# Antibody Fv designs against cerato-platanin

A loop tryptophan is the most distinctive residue of this site on cerato-platanin, a protein from Sordariomycetes fungi. The site is made mostly of loops, with a few helical residues. All structures and changes in binding described here are computed, not measured.

Target sequence: MKFSILPMIASAMAVSISYDPIYAADLSMGSVACSNGDHGLMAQYPTLGEVPGFPNVGGIPDIAGWDSPSCGTCWKVTIPNGNSIFIRGVDSGRGGFNVNPTAFTKLVGSTEAGRVDNVNYVQVDLSNCINGAN

Starting design: VH: QVQLVQSGAEVKKPGASVKVSCKASGYTSKNYLMNWMRQAPGQGLEWMGWIVPLNGKTKYADKFQGRVTFTLDTSISTAYMELSRLRSDDTAVYYCARDGPYNSGLPYWGQGTLVTVSS VL: DVVMTQSPLSLPVTLGQPASISCRSSQSLVLSKDNILLHWYLQKPGQSPQLLIYKVSNRASGVPDRFSGSGSGTDFTLKISRVEAEDVGVYYCMQSMEIVYTFGQGTKLEIK

Modelled complex:
């Protein structure tokens, strides 16, 4: 099968990154958008801690809801100061990124801010999330 | 249309084993959990565990760990529950049930299989 | 494991009157505002359990609108606005917050 690369129009909408302690290792994968169905991850990884790439996981913009084709995809997120992290998508981000607190702290330096606005993001090869550029 | 059809009633003696089948139809994805519950006469529902049809991973409730085994025969879309070293208090109706989408409870149940354990 | 406690365990109701069943969990079932992992089942006499309400307040397919659910945190309620003869049976709450599911003890609803 042959793929053509089409030009992408960058979104003008601002995206933020925040964190949620719910994204802990013992979270049931049945509880996130990438649970069951055709694109879910729960059959392979019943808990969040078993997902290759943990703790750098969370909700991402491209997962709009249950069984999204974007489940399990890897994203480079860059904040305005230039720091970046690779996040593997397991849940809906409700229009942004909502990640494990350890991942947020690695990206931002602490959890005190609560969220960071105006992040850039791009899908990258899954190996970046699994084989550890973080 | 999802259907779960279980094997017929069984009578067993203490110390024996029983194997209950649950044949699934009306869906193709193997990513939904197949759960097993039981209900002793006049009692409430008790969750026994689940199996994932895609890969055979299991989770058992602690009470049954060491006595229960869930298996699959994917060629006939059938899940099995085997309970060993039966006791009289294992007399119950045993149910299979499939998860709904995105942790939405258990919308699909088998008809139940009565297992009677008596001397 | 999360312990689920129902009250009352026996609920005689006059036909046409409202009914209310409580369920309490030993820990919070809230993942997020819209993702609260408490479900309700009805087991009519001689039948398998059937799903009534999922995630607190969502009616399963075919369930009449006289059934409603509410609650958050650890306290949940199933209400029947007007009990009909077909509503007789045992009602169970269940949590799916953990990978180990647990049921309440059941509430037997009878017409008096």
């Amino acid at each position: 099968m042959k793929f053509s690369i089409l030009p992408m129009i960058a979104s003008a909408m601002a995206v933020s990154i925040s964190y949620d302690p719910i994204y802990a290792a013992d979270l049931s994968m049945g509880s996130v958008a990438c649970s069951n169905g055709d694109h879910g991850l729960m059959a392979q990884y019943p808990t969040l801690g078993e997902v290759p790439g943990f703790p750098n996981v969370g909700g991402i913009p491209d997962i709009a809801g249950w069984d999204s084709p974007s489940c399990g995809t890897c994203w480079k997120v860059t904040i305005p100061n230039g720091n970046s992290i690779f996040i593997r998508g397991v849940d809906s981000g409700r229009g942004g990124f909502n990640v494990n607190p350890t991942a947020f702290t690695k990206l931002v330096g602490s959890t005190e801010a609560g969220r960071v606005d105006n992040v850039n993001y791009v899908q990258v090869d899954l190996s970046n999330c699994i084989n550890g550029a973080n | 249309q999802v259907q779960l059809v279980q094997s017929g009633a069984e009578v067993k003696k203490p110390g024996a084993s029983v194997k209950v089948s649950c044949k699934a139809s009306g869906y193709t994805s193997k990513n939904y959990l197949m759960n097993w519950m039981r209900q002793a006469p006049g009692q409430g529902l008790e969750w026994m565990g689940w199996i994932v049809p895609l890969n055979g991973k299991t989770k058992y409730a602690d009470k049954f760990q060491g006595r229960v085994t869930f298996t699959l025969d994917t060629s006939i879309s059938t899940a099995y529950m085997e309970l060993s070293r039966l006791r009289s208090d294992d007399t119950a109706v045993y149910y299979c049930a499939r998860d709904g989408p995105y942790n939405s409870g258990l919308p699909y149940w088998g008809q139940g299989t009565l297992v009677t354990v008596s001397s | 494991d999360v312990v689920m406690t129902q009250s009352p365990l026996s609920l005689p109701v006059t036909l046409g009157q409202p009914a209310s069943i409580s369920c309490r969990s030993s820990q919070s079932l809230v993942l997020s505002k819209d993702n609260i992992l408490l479900h309700w089942y009805l087991q009519k006499p001689g039948q398998s359990p059937q799903l009534l309400i999922y995630k607190v307040s969502n009616r399963a397919s075919g369930v009449p609108d006289r059934f409603s659910g509410s609650g958050s945190g650890t306290d949940f309620t199933l209400k029947i606005s007007r009990v009909e003869a077909e509503d007789v049976g045992v009602y169970y709450c269940m949590q799916s917050m953990e990978i180990v599911y647990t049921f309440g003890q059941g509430t037997k609803l009878e017409i008096k």

Binder residues are marked VH or VL and numbered sequentially along each chain; unmarked residues belong to the target. Each design is built on, and compared with, the best so far, called the incumbent.

Design 1. Changing Y to T at VH position 102 and L to V at VL position 31 is predicted to be very harmful. In the incumbent, VH Y102 lies against V32, A33 and W66, and VL L31 against I22 and S31. The smaller side chains may leave these surfaces uncovered, but no reliable pose emerges to confirm it.

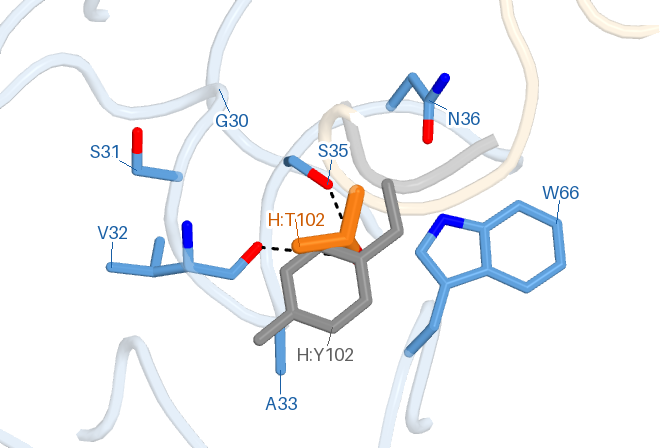
Y to T at VH position 102 near V32, A33 and W66, with the old side chain gray, the new one orange and target residues blue. The close-ups each come from a single predicted structure, whose polar contacts are dashed; the text follows the consensus of the predictions, so the two can differ.

Design 2. Y to H at VH position 32, with L to I at VH position 33, is predicted to be strongly harmful. The tyrosine contacts N36, G37 and W66, and the leucine meets M42. The variant cannot be placed with confidence, so poorer shape matching is only a possible cause.

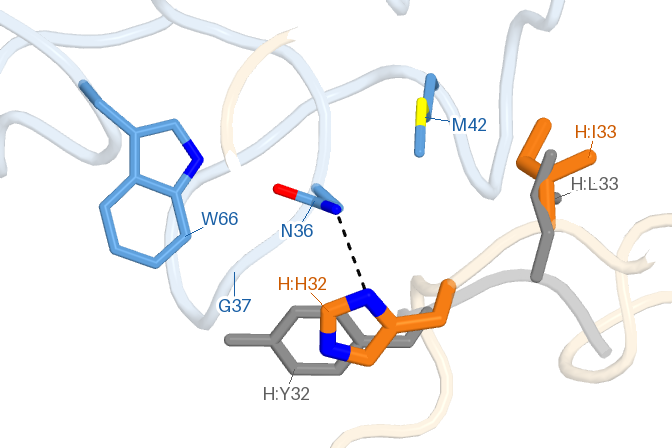
Y to H at VH position 32 and L to I at VH position 33, beside N36, G37, M42 and W66.

Design 3. G to L at VH position 100 and L to D at VL position 31 are together predicted to be very harmful. The glycine's backbone hydrogen-bonds to N36. A side chain there could distort the loop, and aspartate seems a poor partner for nonpolar I22, but the new pose is uncertain.

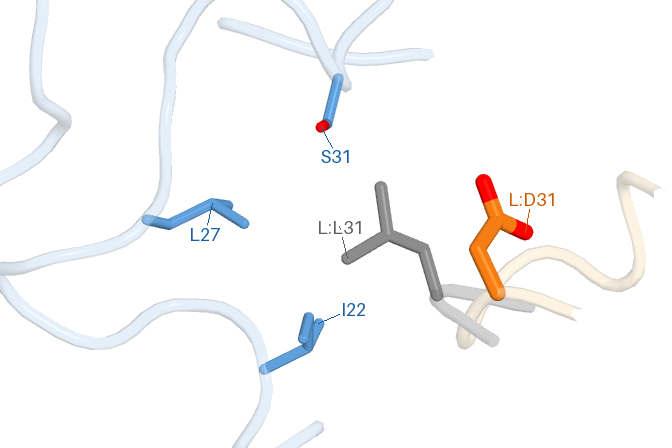
L to D at VL position 31, near I22, L27 and S31.

Design 4. Changing P to D at VH position 101 and D to R at VL position 34 is predicted to be helpful. The new aspartate keeps proline's contact with W66. VL position 34, previously without a steady partner, now puts a positive charge near R94, which does not explain a gain. The benefit may come from S31, which gains packing from VL L37 and a hydrogen bond from the VL M97 backbone. Both changes are kept.

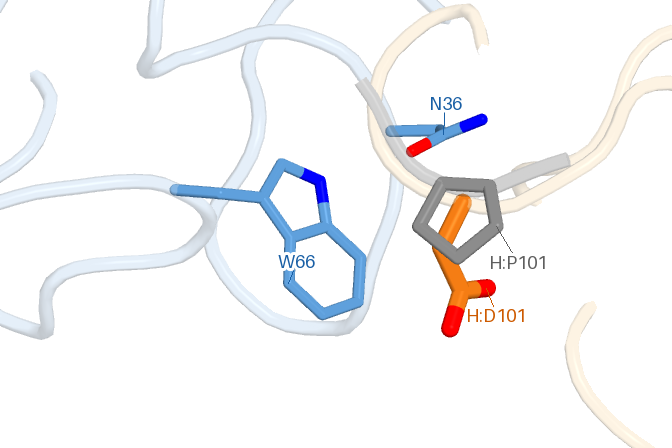
P to D at VH position 101, beside N36 and W66.

Design 5. L to F at VH position 33, with N to Y at VL position 35, is predicted to be helpful. Phenylalanine stays on M42, and aromatic rings generally pair well with methionine. The tyrosine only grazes S31, giving up asparagine's hydrogen bond to its backbone, and VL L31 also leaves S31. However, VL R34 gains a salt bridge with D91, and VH Y32 settles against G37. This becomes the incumbent, with neither change creditable alone.

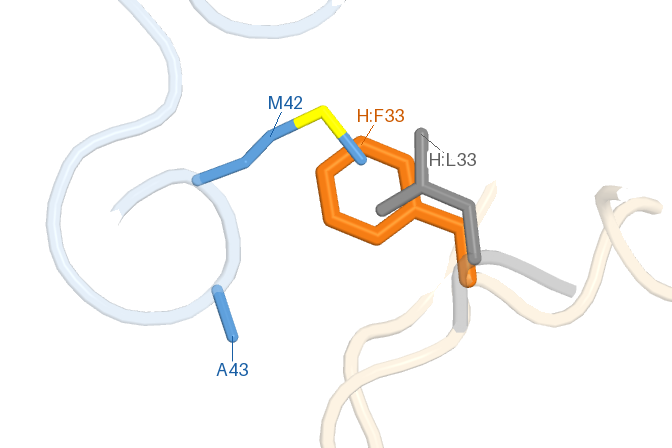
L to F at VH position 33, beside M42 and A43.

Design 6. Y to F at VH position 102 and L to Y at VL position 31 are predicted to be harmful. Both positions keep their contacts, so the cost may be indirect. VH Y32 leaves G37 and VH N103 loses its hydrogen bond to the G30 backbone, although VL I99 reaches P46.

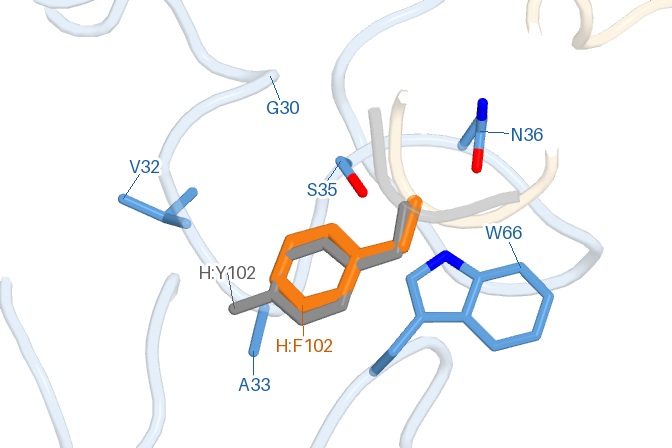
Y to F at VH position 102, among V32, A33, N36 and W66.

Design 7. Changing K to R at VH position 57 and Y to R at VL position 35 is predicted to be helpful. VH R57 retains lysine's P46 contact and E50 salt bridge, but not its hydrogen bond to the Q44 backbone. Where tyrosine only brushed S31, VL R35 hydrogen-bonds to that residue's backbone and takes over the D91 salt bridge from VL R34. Serving both partners with one side chain plausibly contributes to the gain. Both arginines carry forward.

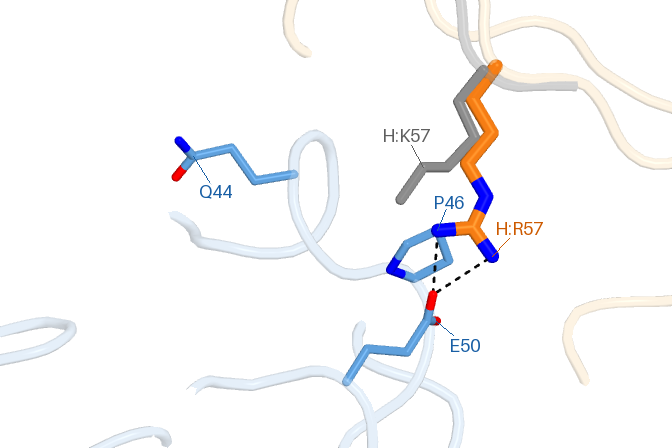
K to R at VH position 57, near Q44, P46 and E50.

Design 8. Y to F at VH position 102, with R to Y at VL position 35, is predicted to be harmful. Phenylalanine preserves the existing contacts, but VL position 35 loses its bonds to S31 and D91. VL R34 recovers D91, VL L31 meets S31 and VL S32 hydrogen-bonds to D20, apparently without making up the difference.

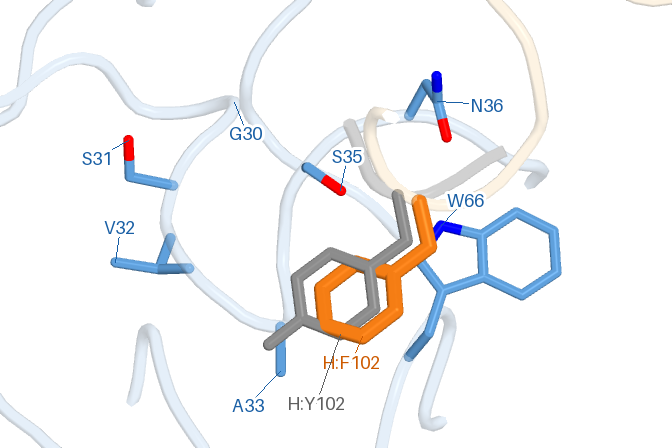
Y to F at VH position 102, with V32, A33, N36 and W66.

Design 9. Y to F at VH position 102 and N to V at VH position 103 are predicted to be very harmful. Phenylalanine again holds tyrosine's contacts, and valine keeps G30 while adding M42. VL I99 leaves S28, but the contacts hardly explain so large a drop.

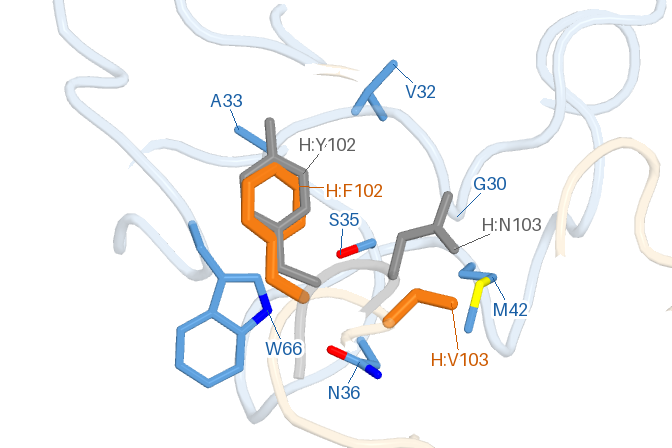
Y to F at VH position 102 and N to V at VH position 103, near G30, V32, M42 and W66.

Design 10. Changing G to D at VH position 100 and Y to V at VH position 102 is predicted to be severely harmful. Both original residues hydrogen-bond to N36 through their backbones, and valine is probably too short to span V32, A33 and W66. No dependable pose shows what remains.

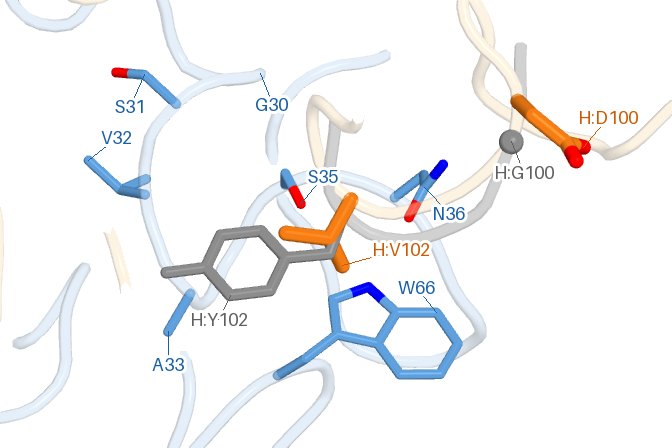
G to D at VH position 100 and Y to V at VH position 102, near V32, A33, N36 and W66.

Design 11. Y to S at VH position 32, with R to S at VL position 35, is predicted to be very harmful. Packing against N36 and G37 shrinks to a faint touch on N36, the arginine's bonds to S31 and D91 vanish, and VH Y102 leaves A33. Serine seems too short at these positions, despite new contacts from VL K33 to R94 and from VL R34 to I22 and Y23.

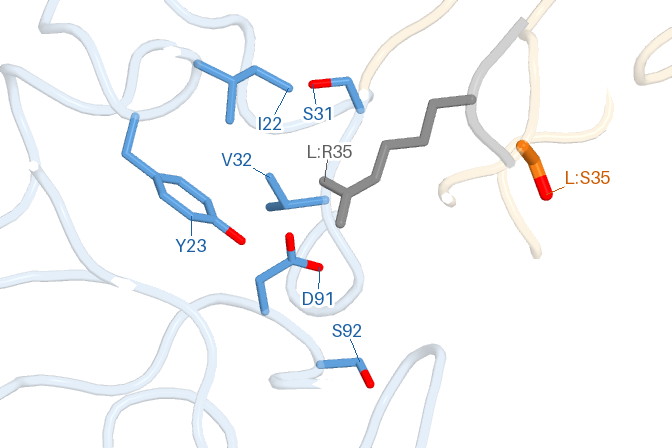
R to S at VL position 35, near I22, Y23, S31 and D91.

Design 12. S to R at VH position 29 and Y to A at VH position 32 are predicted to be strongly harmful. The serine only skims G37 and D38, whereas the tyrosine rests on N36 and G37. Losing the ring is a plausible cause, though the variant's placement is unresolved.

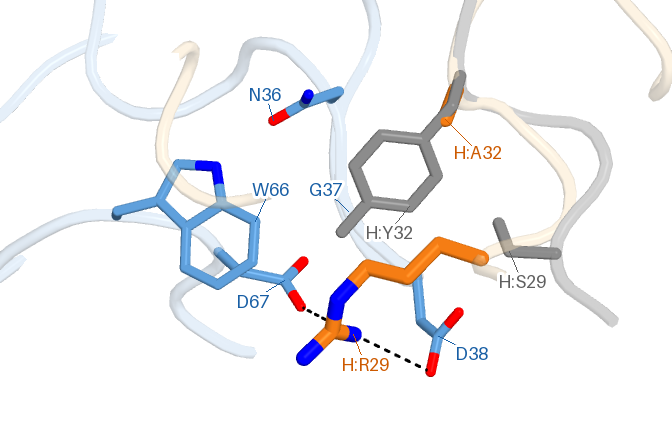
S to R at VH position 29 and Y to A at VH position 32, near N36, G37 and D38.

Design 13. Changing R to M at VH position 57 and L to H at VL position 31 is predicted to be very harmful. Methionine keeps P46 but cannot form the E50 salt bridge, and histidine keeps I22 but drops L27. VH W50 also leaves P46, and VL I99 leaves S28 and T47, suggesting a wider loosening.

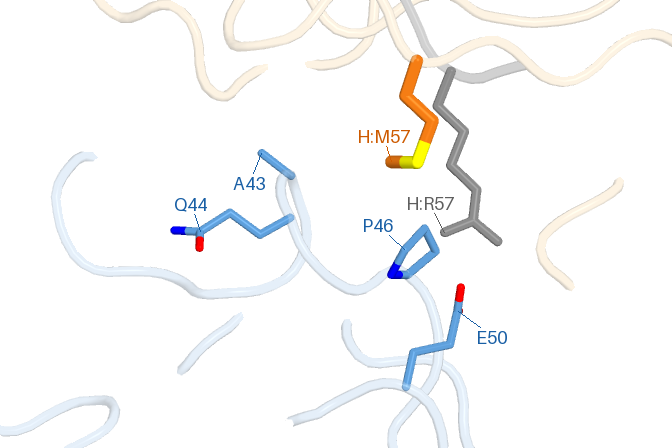
R to M at VH position 57, beside P46 and E50.

Design 14. L to I at VH position 54, with D to N at VH position 99, is predicted to be severely harmful. The leucine rests on A43, and the aspartate has only slight contact with N36 and M42. These modest contacts do not explain the result, and the variant has no trustworthy pose.

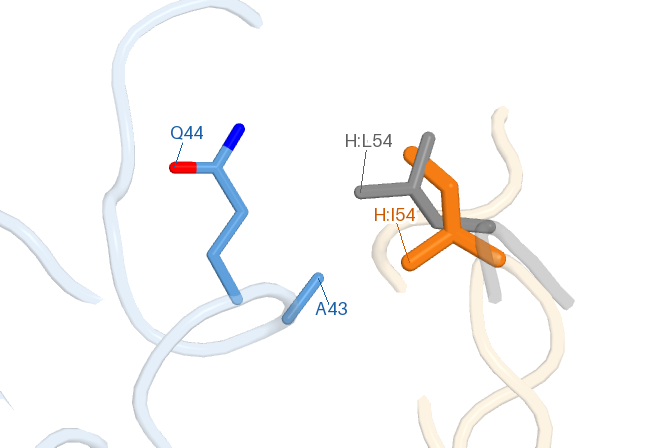
L to I at VH position 54, beside A43 and Q44.

Design 15. G to E at VH position 100 and L to Y at VL position 31 are predicted to be very harmful. The incumbent's glycine bonds to N36, and its leucine covers I22 and L27. As with the earlier replacements of this glycine, no convincing pose results, perhaps because the loop cannot accommodate a side chain there.

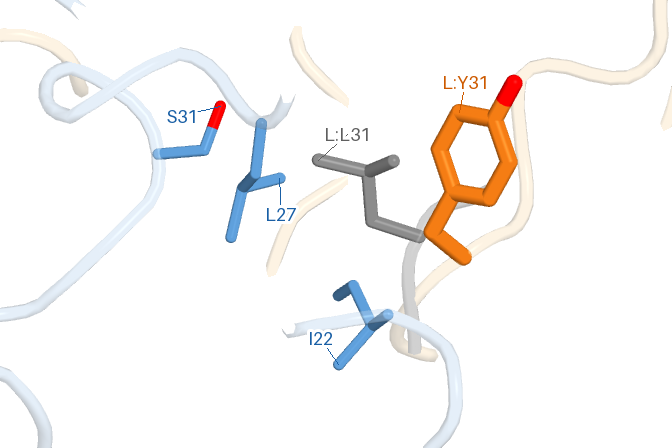
L to Y at VL position 31, laid onto the incumbent's pose near I22, L27 and S31.

Design 16. Changing L to N at VH position 54 and N to L at VH position 103 is predicted to be harmful. The respective contacts with A43 and G30 persist, and the new leucine adds M42. The contacts leave the decline unexplained; as in design 9, reaching M42 comes with no net benefit.

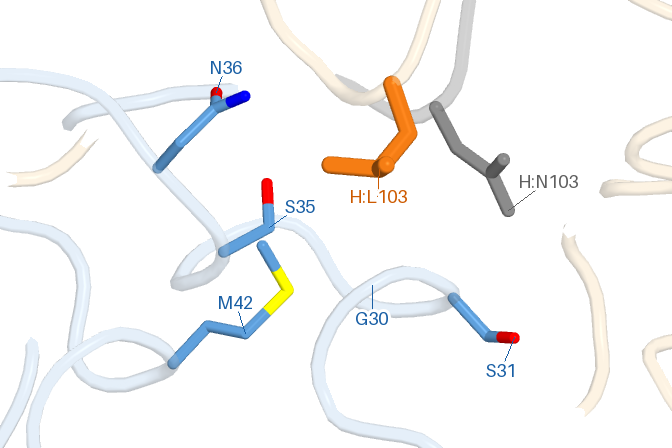
N to L at VH position 103, near G30, N36 and M42.

Design 17. F to L at VH position 33 and D to P at VH position 101, both returns to starting residues, are predicted to be harmful. Proline meets W66 as aspartate does, but leucine reaches only M42 where phenylalanine spans M42 and P46. That lost reach may matter, although the two effects cannot be separated.

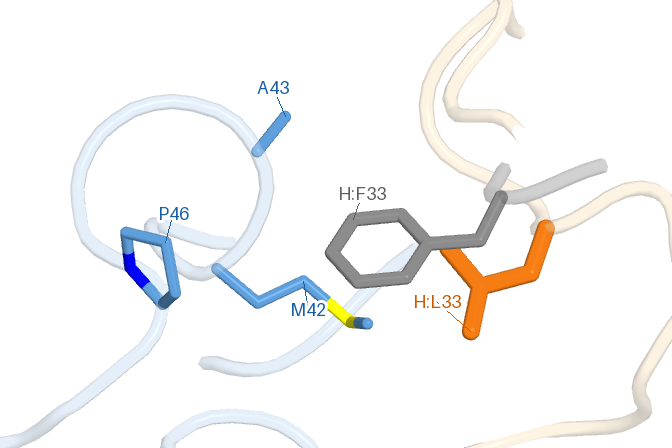
F to L at VH position 33, beside M42, A43 and P46.

Design 7 is the best overall and is predicted to bind far better than the start, with a confidently modelled interface. Its new residues are VH F33, VH R57, VH D101, VL R34 and VL R35.

Final design: VH: QVQLVQSGAEVKKPGASVKVSCKASGYTSKNYFMNWMRQAPGQGLEWMGWIVPLNGRTKYADKFQGRVTFTLDTSISTAYMELSRLRSDDTAVYYCARDGDYNSGLPYWGQGTLVTVSS VL: DVVMTQSPLSLPVTLGQPASISCRSSQSLVLSKRRILLHWYLQKPGQSPQLLIYKVSNRASGVPDRFSGSGSGTDFTLKISRVEAEDVGVYYCMQSMEIVYTFGQGTKLEIK

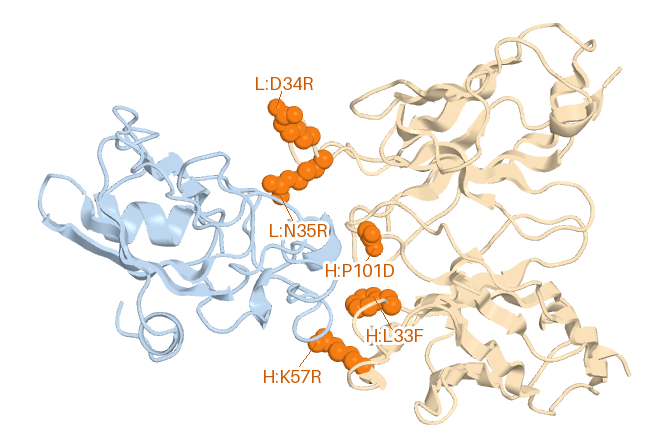
The final complex, with the target pale blue, the binder pale orange and side chains that differ from the start as orange spheres.

Because every design pairs two changes, the target's preferences at single positions are inferences. Around N36 and W66, the predictions favor glycine at VH position 100 and tyrosines at VH positions 32 and 102, combining backbone hydrogen bonds with aromatic packing. VH D101 lies against W66, and VH N103 against G30. Along M42, A43 and P46, the favored surface is nonpolar, formed by VH F33, VH W50, VH V52 and VH L54, while VH N31 and VH N55 hydrogen-bond to the target backbone. VL L31 supplies an aliphatic side chain for I22 and L27. The acidic residues are best met by long, positive side chains: VH R57 for E50, and VL R35 for D91 together with the S31 backbone.

The predictions disfavor designs that add a side chain at VH position 100, shrink either tyrosine, replace VL L31, put an aliphatic residue at VH position 103 or remove the charges facing E50 and D91. Even conservative changes that preserve local contacts can accompany weaker predicted binding.